Minibinder variants against a transcriptional repressor from Acuticoccus

Target sequence: MTETTTELERIALKVLRGAPGPVGAYDVLEALKTVRPTAAAPTAYRTLAKLIDKGLAHRLESLNAYVACCAEHGGTAPLFSICDDCGVVGELADPAVASHLAAAVQREGFEAEKQVIELHGRCASCRSA

Starting binder: MSAAERRFKYFLRFQIHKIIRESRAVKEKGASGEELKEFVIKQLEKFVKEIEFHLHYENNIRN

Folding the sequences together gives this model.
């Protein structure tokens, strides 16, 4: 059922867009259960994977969490900064960084089809404390 | 530390920080002691579920 699949994706995306930061798959599952009570972890992850394939969401690999894609990025891969001291997550897109990474691997004949850039460190607030 | 252990460490830190930030926000908005207690317990229940989801991903999806 394309309508049910579309509805699940709509619900998941609304959760991601409404959250103040990255969202785990369990929180997404809770929302999906409002229209599919039998939904389980595979349902939530498949729904999130479809959003990612459509460019509507990103997975933060190190956190096992998800964020809605900012429409202003265009096709530029996001860079995430993750503070290990307080947990704040920042997001930006820098075409120059993305191009340099792609060029670096293209020299080896590798075509980068997907970039996920996660930097772990300390935010300005935690560094000044 | 193995890659899996490192990923689990980052995941746990994220989840714990999320609980702390949300609990602090609820307290700052004037939650009573009982309301704060109920909120924290609910967040810990969600944390257990997020751990189960993390292990599911590591065992069934990452590979």
């Amino acid at each position: 059922m394309t309508e049910t699949t579309t509805e699940l994706e709509r619900i998941a995306l609304k959760v991601l867009r409404g959250a103040p930061g990255p969202v785990g798959a369990y929180d997404v599952l809770e929302a999906l259960k409002t229209v599919r009570p039998t939904a389980a972890a595979p349902t939530a992850y498949r729904t999130l994977a479809k959003l990612i394939d459509k460019g509507l969401a990103h997975r933060l690999e190190s956190l096992n969490a998800y964020v809605a894609c900012c429409a202003e990025h265009g096709g530029t891969a996001p860079l995430f900064s993750i503070c290990d001291d307080c947990g704040v997550v920042g997001e930006l897109a820098d075409p120059a960084v993305a191009s340099h990474l792609a060029a670096a691997v293209q020299r080896e004949g590798f075509e980068a089809e997907k970039q996920v850039i996660e930097l772990h460190g300390r935010c300005a607030s935690c560094r000044s404390a | 530390m193995s890659a899996a252990e490192r990923r689990f460490k980052y995941f746990l830190r994220f989840q714990i920080h999320k609980i702390i930030r949300e609990s602090r926000a609820v307290k700052e908005k004037g939650a009573s002691g009982e309301e704060l207690k109920e909120f924290v317990i609910k967040q810990l229940e969600k944390f257990v579920k997020e751990i189960e989801f993390h292990l599911h991903y590591e065992n069934n999806i990452r590979n």

Nothing was measured in the lab; all structures and effects on binding were computed predictions.

1. E50K+F53V edited the binder's second helix. E50 had lain against target G24 and Y26 and hydrogen-bonded to the backbone of Y26 and D27, close to D27's like charge. F53 had touched target A25, Y26, L29, A41 and Y45. With both edits, predicted affinity fell, and the starting design remained the reference. The variant could not be placed reliably on the target, so neither edit could be singled out.

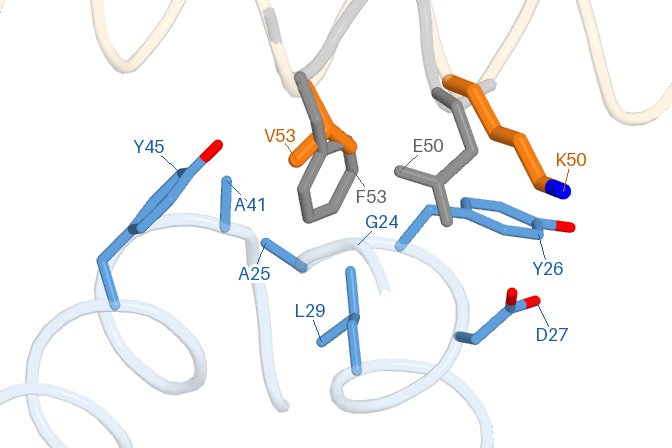
E50K+F53V is shown near target Y26, D27 and Y45, with old side chains gray, new ones orange and target residues blue. These views use one predicted model apiece and draw its polar contacts as dashes; only those that persist from model to model count as bonds in the text.

2. R7N replaced a first-helix arginine that only grazed target E61 and S62. The edit looked neutral for predicted binding and was not kept. N7 rested against target S62, apparently exchanging one minor contact for another.

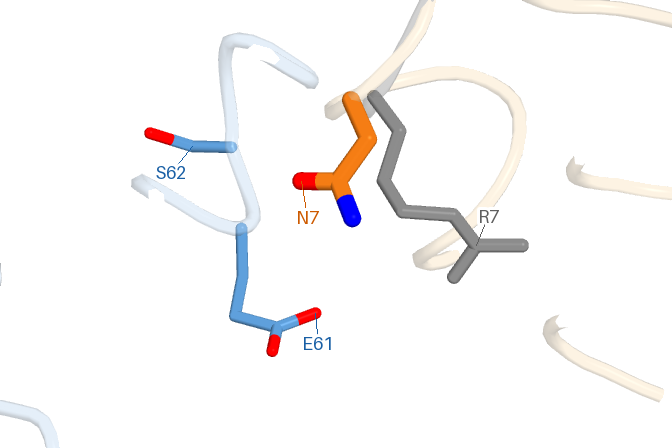
R7N is shown beside target E61 and S62.

3. K46Y+R62N removed two positive charges. K46, in the second helix, had formed a salt bridge with target D27, while R62, in the terminal loop, had paired with target E61 near the like-charged R59. This binder was predicted to underperform the reference and was dropped. No dependable bound structure emerged, though losing either salt bridge could have contributed.

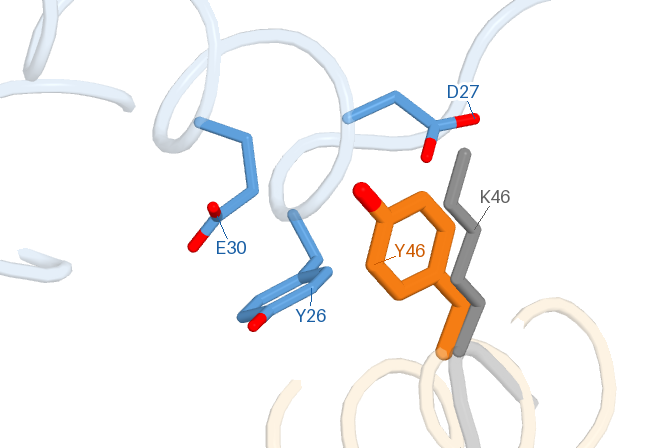
K46Y is shown with target Y26, D27 and E30.

4. R7N+K49R combined the edit beside target E61 and S62 with one at a second-helix lysine that leaned on target Y26. Affinity was expected to stay about level, and the reference stood. N7 touched target S62, R49 stayed on target Y26, and binder H17 gained contact with target D85, all apparently to little effect.

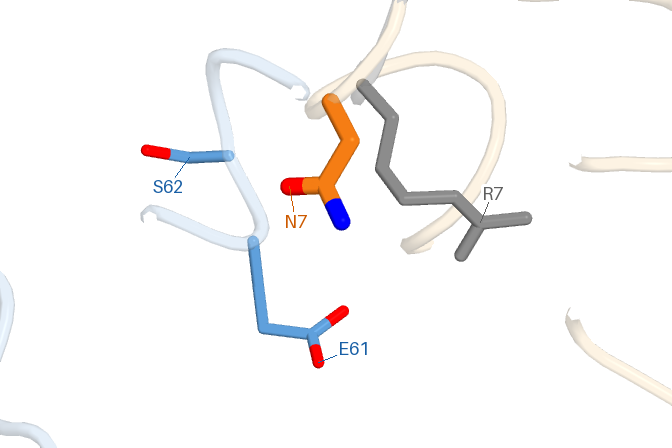
R7N appears next to target E61 and S62.

5. Y57L replaced a second-helix tyrosine that lay against target Y45 and R59 and hydrogen-bonded to the latter. The edit seemed to hurt modelled binding and was set aside. The binder's placement was uncertain, but leucine lacks both the ring and the hydroxyl that probably suited those neighbors.

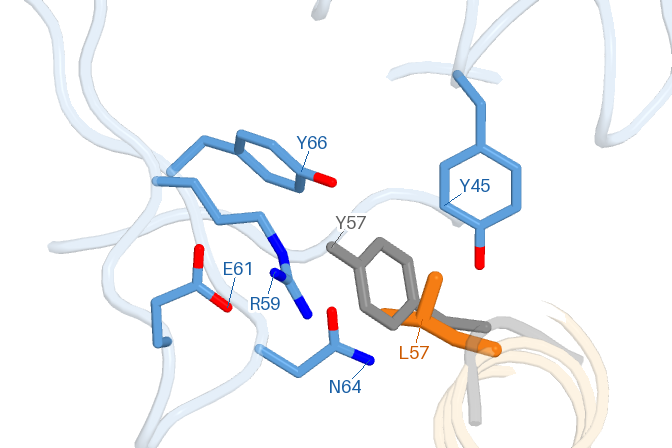
Y57L is shown among target Y45, R59, E61, N64 and Y66.

6. H17L+F53V changed both helices. H17, in the first, had hydrogen-bonded to the backbone of target D84 and D85 and touched C86 and G87; F53 had occupied the patch between target Y26 and Y45. This binder was predicted to outbind the reference, and both edits were carried forward. L17 lay against target D85, C86 and G87. V53 lost target L29 but kept the other contacts, including a backbone hydrogen bond to Y45. Binder R13, R21 and H56 gained packing against target D84, G87 and P42, respectively. The pair may have let the helices settle closer, but the credit could not be divided.

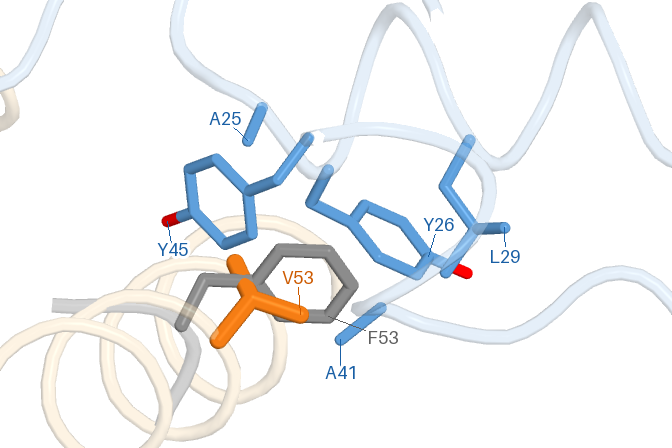
F53V is shown with target A25, Y26, L29, A41 and Y45.

7. Y57E put an acid in place of the tyrosine that contacted target Y45 and R59. Predicted affinity dropped sharply, and the edit was rejected. No reliable complex was obtained. Glutamate could in principle pair with target R59, so the result suggested that charge was no substitute for aromatic packing.

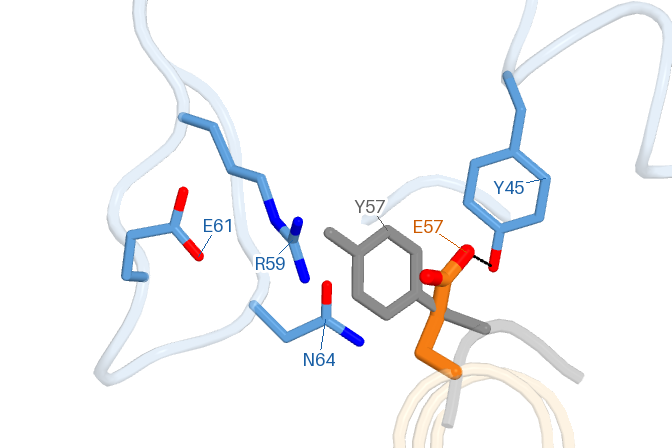
Y57E is shown near target Y45, R59, E61 and N64.

8. K46R altered a lysine that, in the current reference, formed salt bridges with target D27 and E30. The swap appeared neutral for computed binding and was not retained. R46 kept the bridge to target D27, lost E30 and touched Y26, plausibly an even trade.

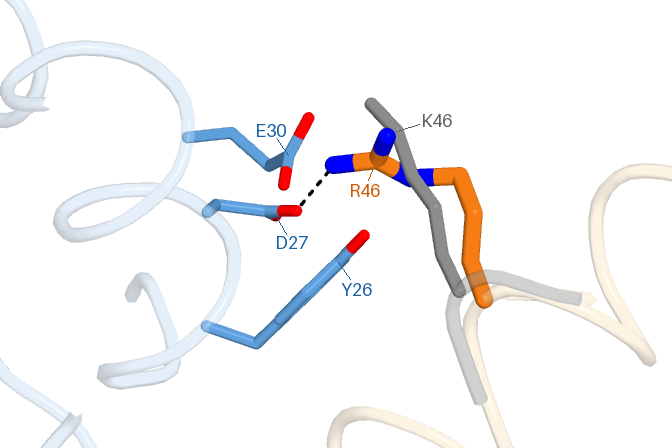
K46R is shown beside target Y26, D27 and E30.

9. F14D+E50R changed a first-helix phenylalanine nestled against target P22, L63 and A65, along with the glutamate beside target G24, Y26 and D27. This binder fell far short of the reference in predicted binding and was discarded. Its position on the target was unresolved. A charge on that nonpolar patch was a plausible cause, although this variant did not separate the edits.

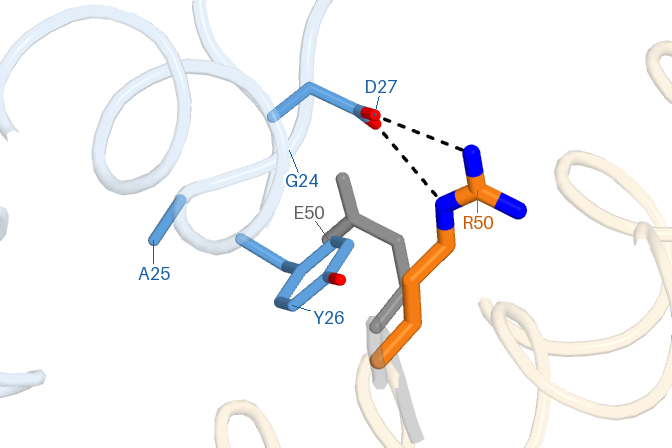
E50R is shown with target G24, A25, Y26 and D27.

10. K49R+H56Y edited the second helix, where K49 touched target Y26 and H56 touched target A41, P42 and Y45. With the pair, affinity was expected to rise, and the variant became the reference. Both new residues kept the same partners, so the contacts did not explain the gain. K49R had made little difference alongside R7N, which hinted that the larger ring of Y56 covered its patch better, but H56Y was never tried alone.

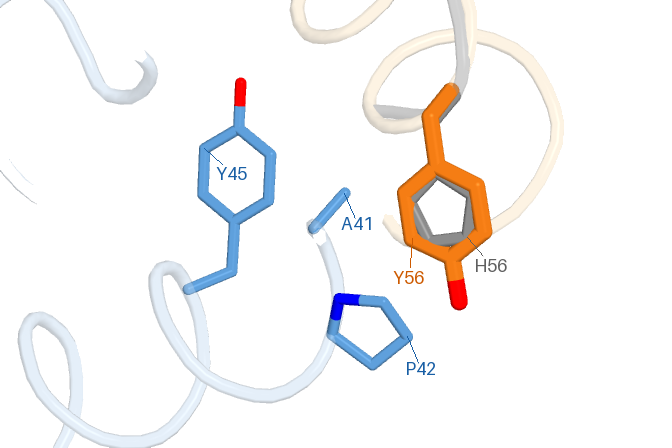
H56Y is shown against target A41, P42 and Y45.

11. K42E reversed the charge of a second-helix residue that had no lasting contact with the target. Predicted binding seemed indifferent, and the edit was left out. E42 also found no consistent partner, presumably because it lay outside the interface.

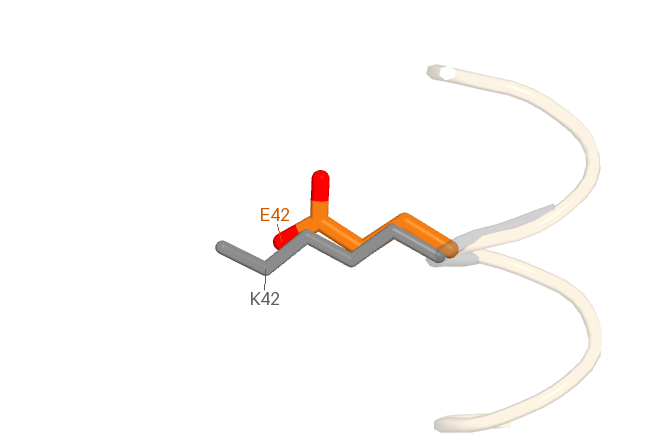
K42E is shown with no target residue near enough to draw.

12. L17N placed a small polar side chain where leucine had rested on target D85, C86 and G87. This binder was predicted to trail the reference by a wide margin, so L17 stayed. N17 hydrogen-bonded to the backbone of target D84 but gave up the leucine's packing, and binder R21 lost both its hydrogen bond and its packing with target G87. Covering this loop appeared to matter more than adding a polar contact.

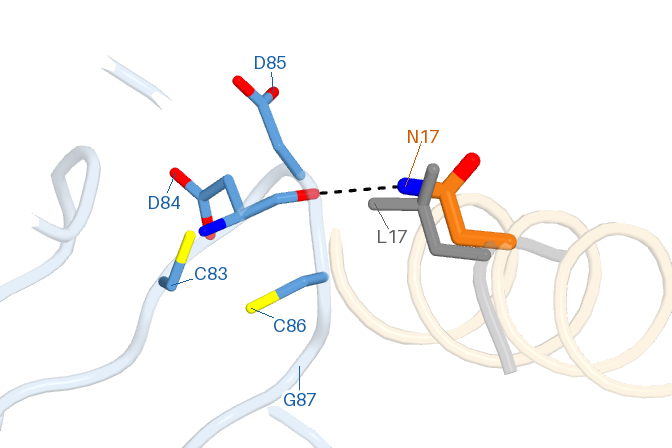
L17N is shown beside target residues C83 through G87.

13. K46R+Y57A changed a lysine then paired with target E30 and the tyrosine lying on target Y45 and R59. Expected affinity declined steeply, and neither edit was kept. R46 touched target Y26 and paired with D27, A57 retained target Y45 but lost R59, and binder R62 gained a hydrogen bond to the backbone of target E61. Since K46R alone had been about neutral, the missing ring was the likelier cause.

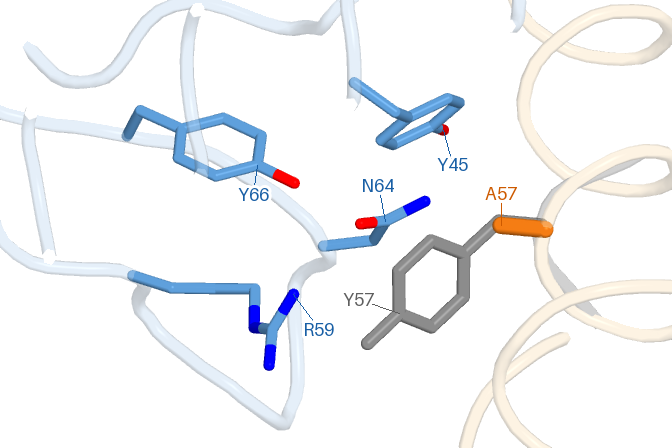
Y57A is shown with target Y45, R59, N64 and Y66.

14. F14R+L17Y replaced the phenylalanine on target P22, L63 and A65 and the leucine on target D85, C86 and G87. The pair looked very damaging to modelled binding and was rejected. No trustworthy bound arrangement was found. Charge on the nonpolar patch, excess bulk against the loop, or both could have been responsible.

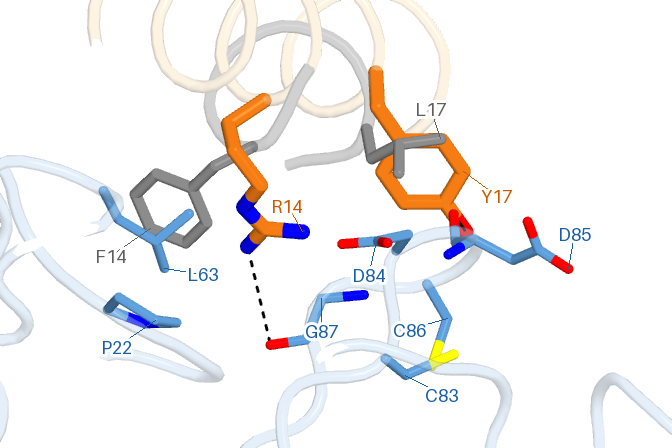
F14R+L17Y is shown near target P22, L63 and C83 through G87.

15. E50R reversed the charge of the glutamate that touched target G24 and Y26 and hydrogen-bonded to the backbone of Y26 and D27, near D27's acidic side chain. This binder outbound the reference in the prediction and replaced it. R50 gave up the backbone bonds and target G24, stayed on Y26 and formed a salt bridge with D27. Turning repulsion into attraction probably helped, and the result pointed to F14D as the liability in variant 9. Positive charge was no guarantee, however: E50K+F53V had fared worse in the starting design, for reasons that remained unclear.

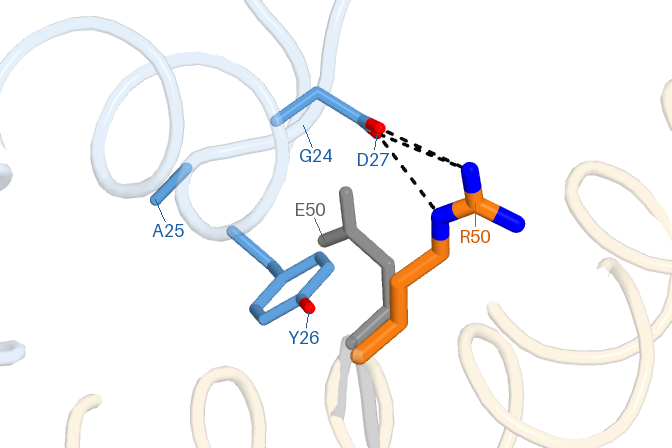
E50R appears beside target G24, A25, Y26 and D27.

16. L17N+K46R changed the leucine on target D85, C86 and G87 and a lysine that now leaned on target Y26. Predicted affinity fell heavily, leaving the reference in place. R46 kept target Y26, while N17 again traded packing for a hydrogen bond to the backbone of target D84. Binder R21 lost its bond to the backbone of target G87, gaining one to that of D85 and contact with C86, and binder F14 lost target A65. Given variant 12, L17N probably accounted for the decline.

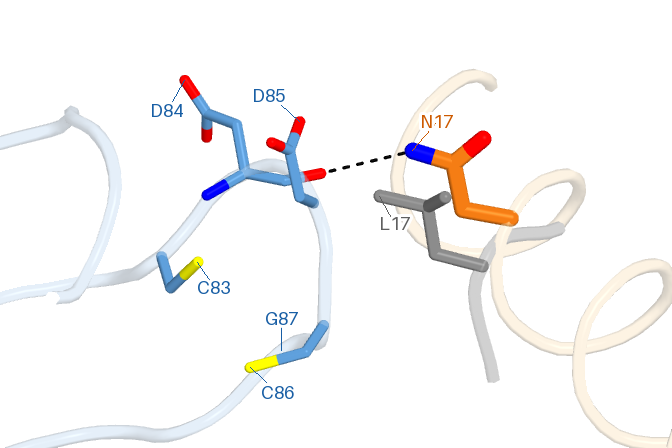
L17N appears with target C83, D84, D85, C86 and G87.

The best design was variant 15, which carried H17L+K49R+E50R+F53V+H56Y. Its interface was modelled with confidence, and it was predicted to bind far better than the start.

Final binder: MSAAERRFKYFLRFQILKIIRESRAVKEKGASGEELKEFVIKQLEKFVRRIEVHLYYENNIRN

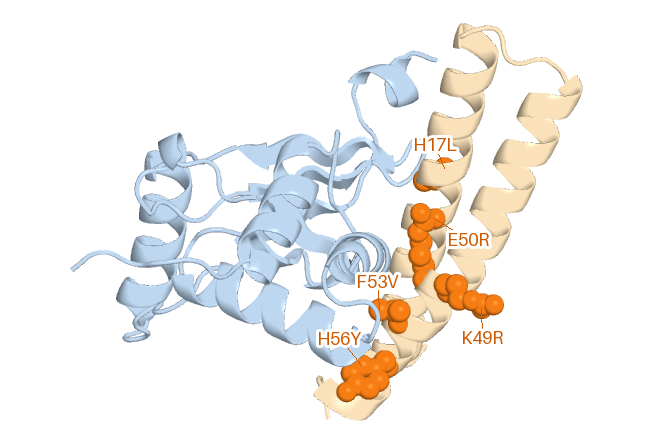
The final complex is shown with the target pale blue, the binder pale orange and side chains that differ from the start as orange spheres.

On the binder's first helix, the predictions favored nonpolar side chains: F14 against target P22, L63 and A65, and L17 against the target's D85 to G87 loop. Around them, binder Y10 touched target S62 and H120, binder R13 paired with target D84, and binder R21 hydrogen-bonded to the loop's backbone, though none of these three was varied.

On the second helix, they favored tyrosine at 57 against target Y45 and R59, and arginine at 50 opposite target D27. A compact V53 between target Y26 and Y45 and an aromatic Y56 over target A41 and P42 also suited the site, each supported only as part of a pair. The edits at binder positions 7 and 42, and lysine-to-arginine swaps at 46 and 49, appeared to matter little. The predictions argued against asparagine at 17, against giving up the tyrosine at 57 and, less directly, against either charge at 14.